A tyrosine in a loop stands out at this site on an anti-sigma factor antagonist from Petrotogaceae, where the helices add both hydrophobic side chains and positively charged lysines. The binder is an antibody Fv. All structures and binding outcomes here are computed predictions, and none comes from an assay.

Target sequence: MDFTVDFSEKDSYYLIKVEGEIDAYHSATFKQKVKEKFAEPKFTKFVIDMSAVSYIDSAGLGAVVSLLKEARNLNKELVLAGLQSQVRKIFEMTKLDKIVKIVDTVEEA

Starting design: VH: EVTLKESGPALVKPTQTLTLTCTFSGFSLSIADVLVGWIRQPPGKALEWLANILDEELKYYNPSLKNRLTISKDTSKNQVVLTMTNMDPVDTATYYCARSYDVPADVWGQGTMVTVSS VL: DIQMTQSPSSLSASVGDRVTITCLASEDIGYSVAWYQQKPGKAPKLLIYAARYLYSGVPSRFSGSGSGTDYTLTISSLQPEDFATYYCQQYLGFVFTFGGGTKVEIK

H: and L: mark the binder's heavy and light chains, each numbered sequentially, while target residues have no prefix. Each round is compared with the template, the best design so far.

H:D55 forms a salt bridge with K69, while L:Y31 rests against E21 and makes a backbone hydrogen bond to Y55. Should we worry that H:D55->L with L:Y31->T might wreck binding?

No, the pair is predicted to enhance it, and both substitutions enter the template. H:L55 lies against V65, and L:T31 keeps the bond to Y55. The E21 contacts, including a salt bridge from L:R52, disappear, and H:D33 leaves G62. Hydrophobic contact with V65 may be worth more than an exposed charge pair, but neither substitution can be credited alone.

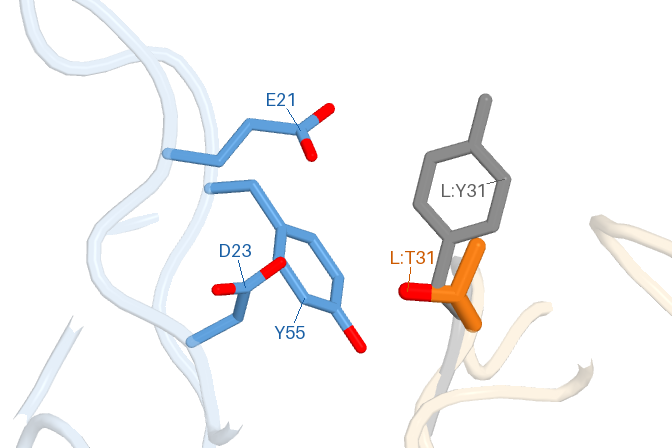
L:Y31->T beside E21, D23 and Y55, with the old side chain gray, the new one orange and target residues blue. Throughout, dashed lines are the polar contacts of just the one model drawn; the text counts only contacts that most of the models share.

In this template, neither H:A32 nor H:A105 holds a steady target contact. Is H:A32->G with H:A105->L a gain, a loss or a wash?

A predicted gain, and both are carried forward. H:G32 makes a backbone hydrogen bond to K69, perhaps because glycine lets the loop adopt a more suitable shape. H:L105 finds no lasting partner on the target, so any contribution it makes is probably indirect.

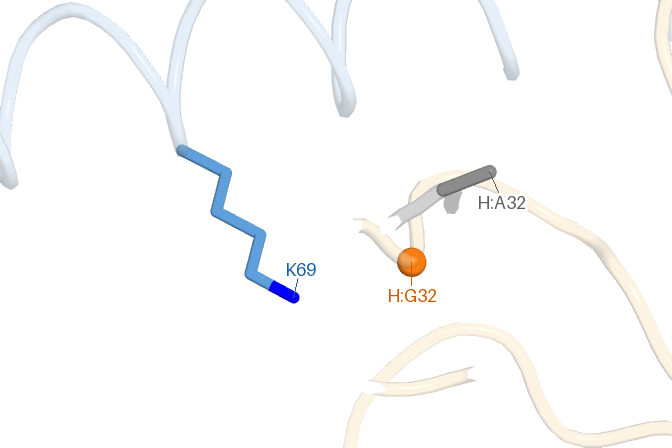
H:A32->G beside target residue K69.

L:S32 hydrogen-bonds to Y55 through both backbone and side chain. True or false: L:S32->E would boost affinity?

False; predicted affinity stays about level, and the template is unchanged. The glutamate reaches D57 and S58, hydrogen-bonding to the latter, but the bonds to Y55 from this position and L:I29 are lost. Heavy-chain contacts also shift, and the gains and losses plausibly cancel.

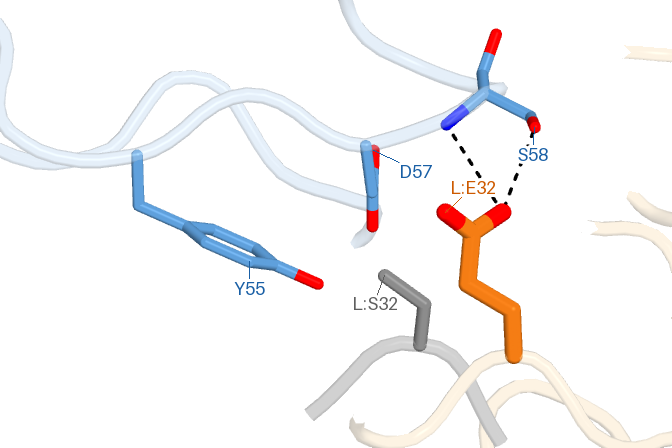
L:S32->E with target residues Y55, D57 and S58.

H:D102, in CDR-H3, forms a salt bridge with K31, touches A28 and makes a backbone hydrogen bond to S27. True or false: with H:D102->R, the binder no longer binds as well as the template?

True, it is predicted to bind far less well, so aspartate stays. Arginine still touches A28 but loses the S27 bond and places a positive charge near K31. Replacing attraction with repulsion is the likely cost.

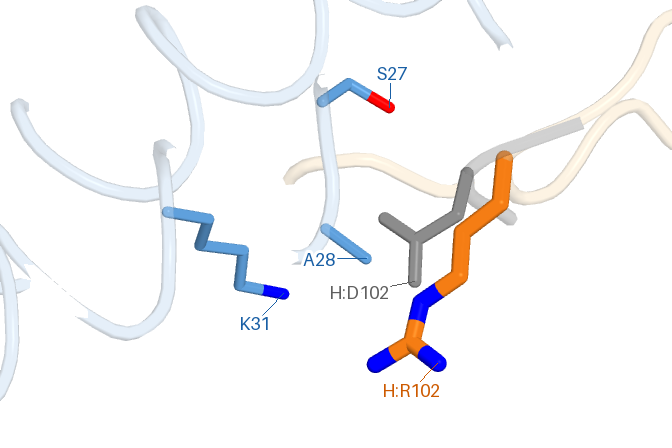
H:D102->R with target residues S27, A28 and K31.

H:Y60 leans on T94 and hydrogen-bonds to its backbone, while H:D102 pairs with K31. Is there reason to fear H:Y60->L together with H:D102->N?

Yes, binding is predicted to worsen greatly, and neither is kept. H:L60 has no steady contact, and nearby H:L58 loses V65 and L96. H:N102 retains S27 and A28 but offers K31 only a neutral hydrogen bond. The missing tyrosine, the missing charge or both could be responsible.

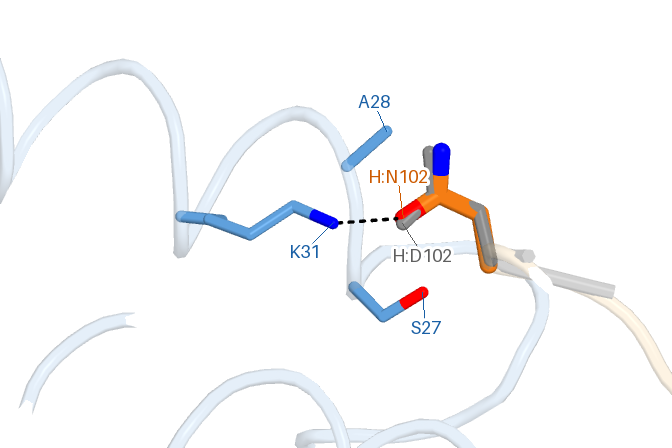
H:D102->N with target residues S27, A28 and K31.

H:P104 only grazes A24. A quick check on H:P104->S: gain, loss or wash?

A large predicted loss, so proline remains. Serine makes no stable target contact, but so small a change in contacts does not explain the result. Proline restricts the backbone and may hold CDR-H3 in a shape that suits the target.

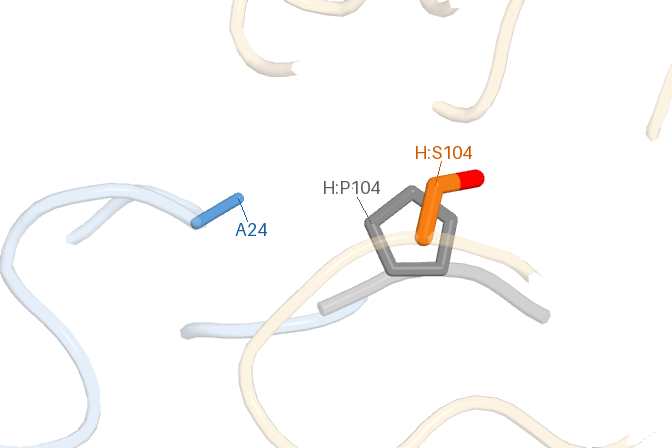
H:P104->S beside target residue A24.

L:T31 makes a backbone hydrogen bond to Y55, and L:F94 nestles against S58, L61 and T94. True or false: L:T31->Y with L:F94->L would raise affinity?

False; computed affinity falls sharply, and the pair is dropped. Both new residues keep the same partners, so the contacts give no clear explanation. Leucine may fill the space less fully than a phenyl ring, though the return of tyrosine at L:31 could also contribute.

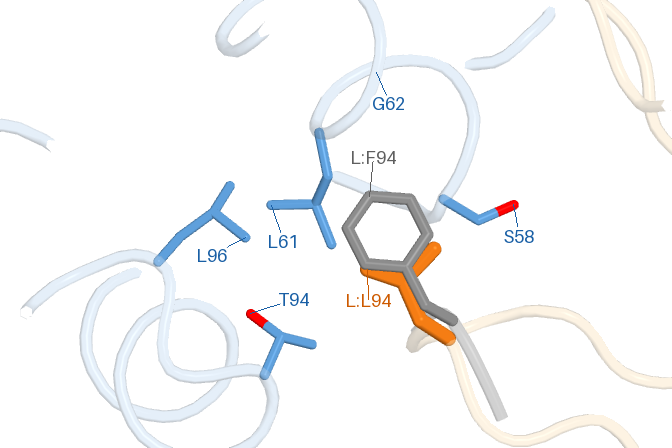
L:F94->L among target residues S58, L61, G62, T94 and L96.

L:S32 still has its backbone and side-chain hydrogen bonds to Y55. True or false: L:S32->A leaves the design binding less well than the template?

False; it is predicted to bind better, and alanine joins the template. The backbone bond survives while the hydroxyl's bond goes, and no new contact accounts for the gain. The hydroxyl may not have repaid the cost of shedding its water, a cost that could also have offset glutamate's new bonds here.

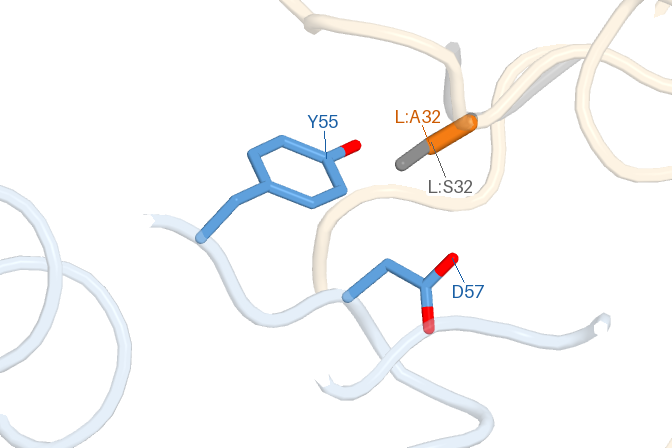
L:S32->A with target residues Y55 and D57.

L:Y53, in CDR-L2, lies against Y25. Should we worry about L:Y53->R?

No, it seems to leave predicted binding alone, and the template keeps its tyrosine. Arginine also rests on Y25, where its long chain and flat guanidinium group can probably stand in for a ring.

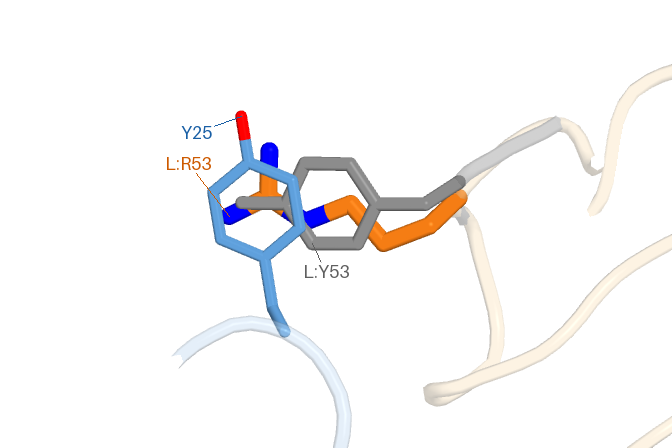
L:Y53->R beside target residue Y25.

H:D33 touches and hydrogen-bonds to S66, while L:G93 just brushes S58, M93 and T94. Does H:D33->L with L:G93->H bring a gain, a loss or a wash?

A wash in the prediction, so neither is adopted. H:L33 gives up the hydrogen bond but contacts V65 and S66, and L:H93 settles against M93. Added packing may balance the lost bond, although the separate effects are unknown.

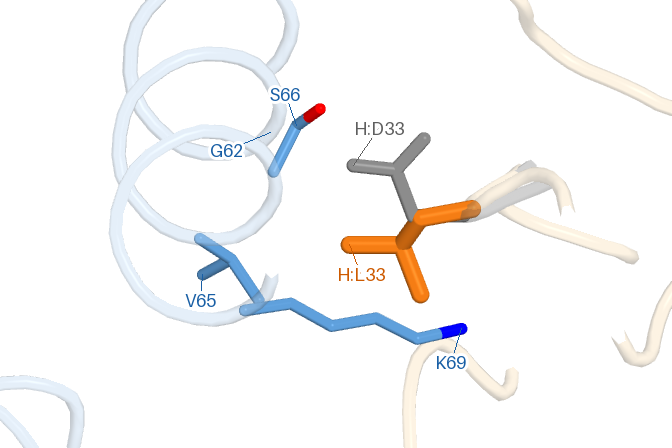
H:D33->L among target residues G62, V65, S66 and K69.

The framework residue L:Y49 covers A24 and Y25, and L:F96 has only a glancing contact with S58. True or false: L:Y49->D with L:F96->L would strengthen binding?

False; modelled affinity goes down steeply, and the template stands. L:D49 scarcely reaches A24, and L:L96 has no steady contact. A new salt bridge from H:E57 to R72 and contact between L:A32 and D57 do not compensate. A short, charged side chain is probably a poor cover for A24 and Y25, but the ring at L:96 may matter too.

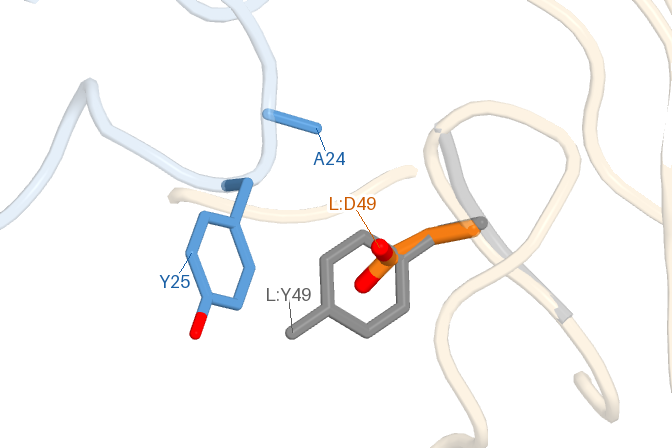
L:Y49->D with target residues A24 and Y25.

H:D33 bonds to S66, and L:G30 lightly touches Y55. True or false: with H:D33->I and L:G30->L, the binder falls short of the template?

True, it is predicted to bind far less well, and both are discarded. The binder cannot be placed reliably on the target, so no new contacts can be described. Either the branched isoleucine or the added bulk at the glycine position could disturb a loop.

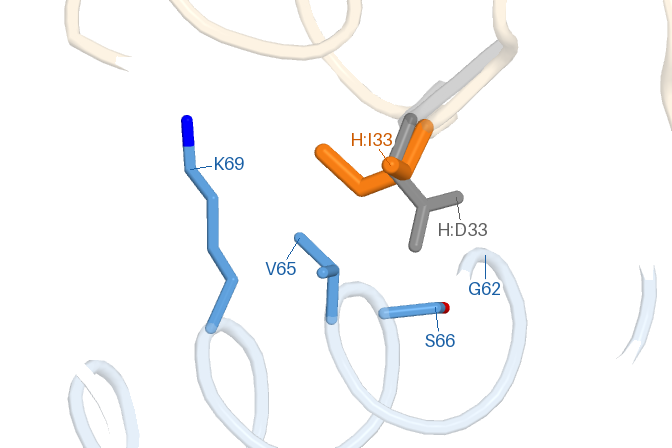
H:D33->I among target residues G62, V65, S66 and K69.

H:V103 skims A24, while L:Y91 sits against A24 and D57 and makes backbone hydrogen bonds with S58. Might H:V103->I with L:Y91->F wreck binding?

No, computed binding is about the same, and the template is retained. H:I103 has no steady contact, while L:F91 preserves the tyrosine's interactions. This suggests that the hydroxyl at L:91 is dispensable.

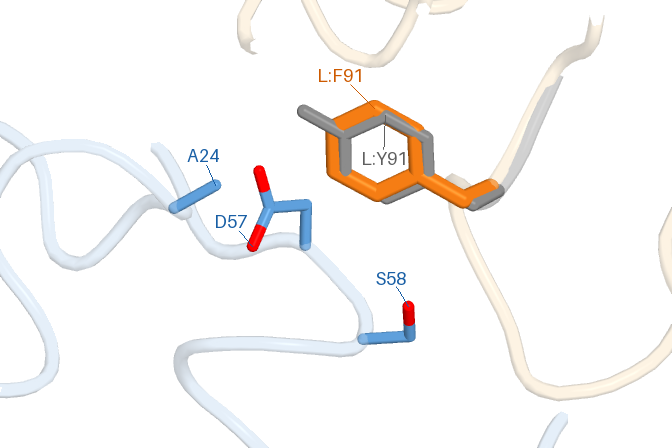
L:Y91->F with target residues A24, D57 and S58.

H:V103 sits at the edge of A24, and L:Y53 rests on Y25. What about H:V103->I with L:Y53->H: gain, loss or wash?

A predicted wash, with neither carried forward. Histidine maintains the Y25 contact, isoleucine again finds no regular partner, and H:D102 loses its bond to S27. As with arginine, a flat group at L:53 appears sufficient.

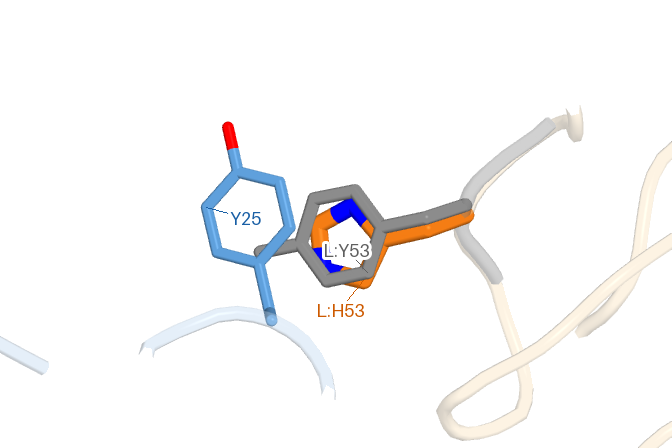
L:Y53->H beside target residue Y25.

L:Y53 contacts Y25, and L:Y91 meets A24 and D57 while bonding to S58. True or false: L:Y53->R with L:Y91->D would boost affinity?

False; predicted affinity drops a long way, and the pair is rejected. L:R53 keeps Y25, and L:D91 keeps the S58 bonds but loses A24 and D57. H:D102 also leaves S27 and A28, and L:Y49 leaves Y25, although H:E57 gains a salt bridge to R72. Since L:Y53->R alone changes little, aspartate is the likely cause, removing a ring and bringing negative charge near D57.

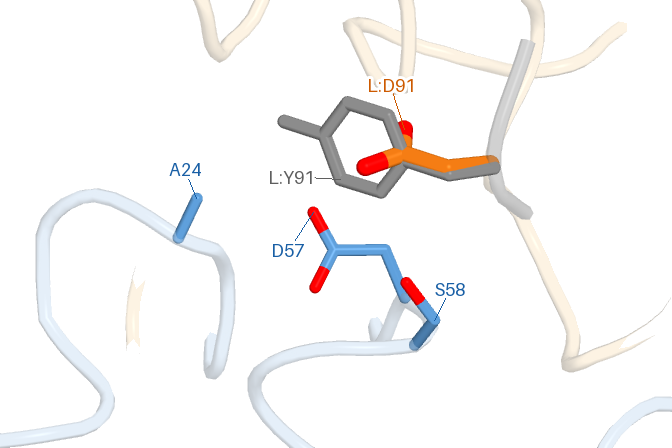
L:Y91->D with target residues A24, D57 and S58.

L:G30 makes only faint contact with Y55, between neighbours that hydrogen-bond to it. True or false: with L:G30->L alone, the design no longer binds as well as the template?

True, modelled binding is far worse, and glycine stays. Again no dependable bound arrangement emerges, so this substitution could by itself explain the earlier loss alongside H:D33->I. CDR-L1 probably needs glycine's small size or backbone freedom to fit around Y55.

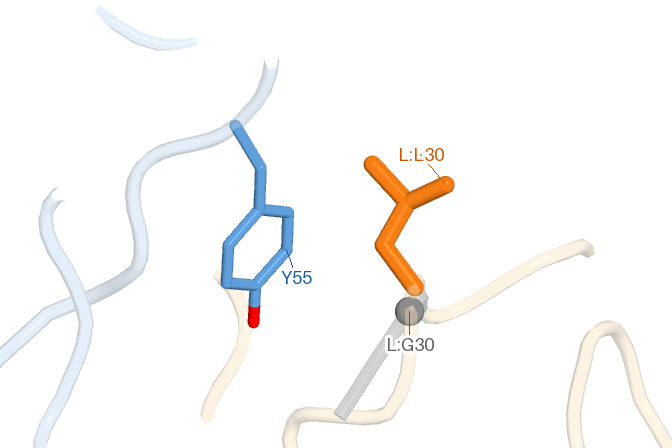
L:G30->L beside target residue Y55.

The best design overall carries H:A32->G, H:D55->L, H:A105->L, L:Y31->T and L:S32->A. It is predicted to bind far better than the start, with a confidently modelled interface.

Final design: VH: EVTLKESGPALVKPTQTLTLTCTFSGFSLSIGDVLVGWIRQPPGKALEWLANILLEELKYYNPSLKNRLTISKDTSKNQVVLTMTNMDPVDTATYYCARSYDVPLDVWGQGTMVTVSS VL: DIQMTQSPSSLSASVGDRVTITCLASEDIGTAVAWYQQKPGKAPKLLIYAARYLYSGVPSRFSGSGSGTDYTLTISSLQPEDFATYYCQQYLGFVFTFGGGTKVEIK

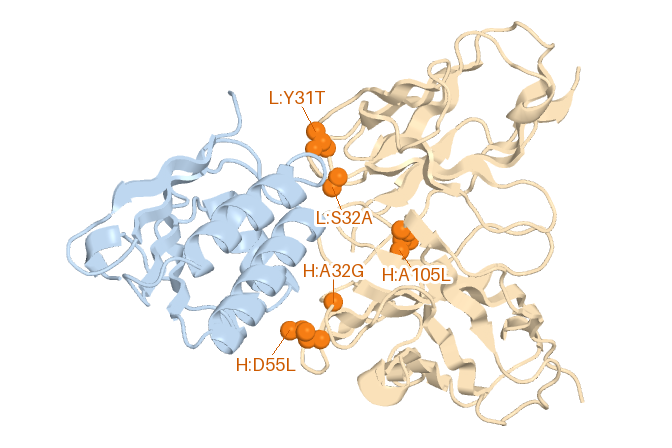
The whole final complex, with the target pale blue, the binder pale orange and side chains that differ from the start as orange spheres.

Against this target, the predictions favor a light chain that holds Y55 and S58 through backbone hydrogen bonds. L:I29, L:T31 and L:A32 bond to Y55, with glycine at L:30 and alanine preferred to serine at L:32. L:Y91 and L:L92 bond to S58, and either tyrosine or phenylalanine appears to serve at L:91. Rings also seem worth keeping at L:49, against A24 and Y25, and at L:94, against L61 and T94, though that evidence comes from paired substitutions. L:53 accepts tyrosine, arginine or histidine.

On the heavy chain, they favor a negative charge at H:102 facing K31, with proline at H:104. The best design also sets leucines at H:54, H:55 and H:58 against V65, and tyrosine at H:60 against T94. The predictions argue against positive charge beside K31, aspartate in place of the rings near A24, bulk at L:30, and assuming that a glycine or proline is expendable because it hardly touches the target.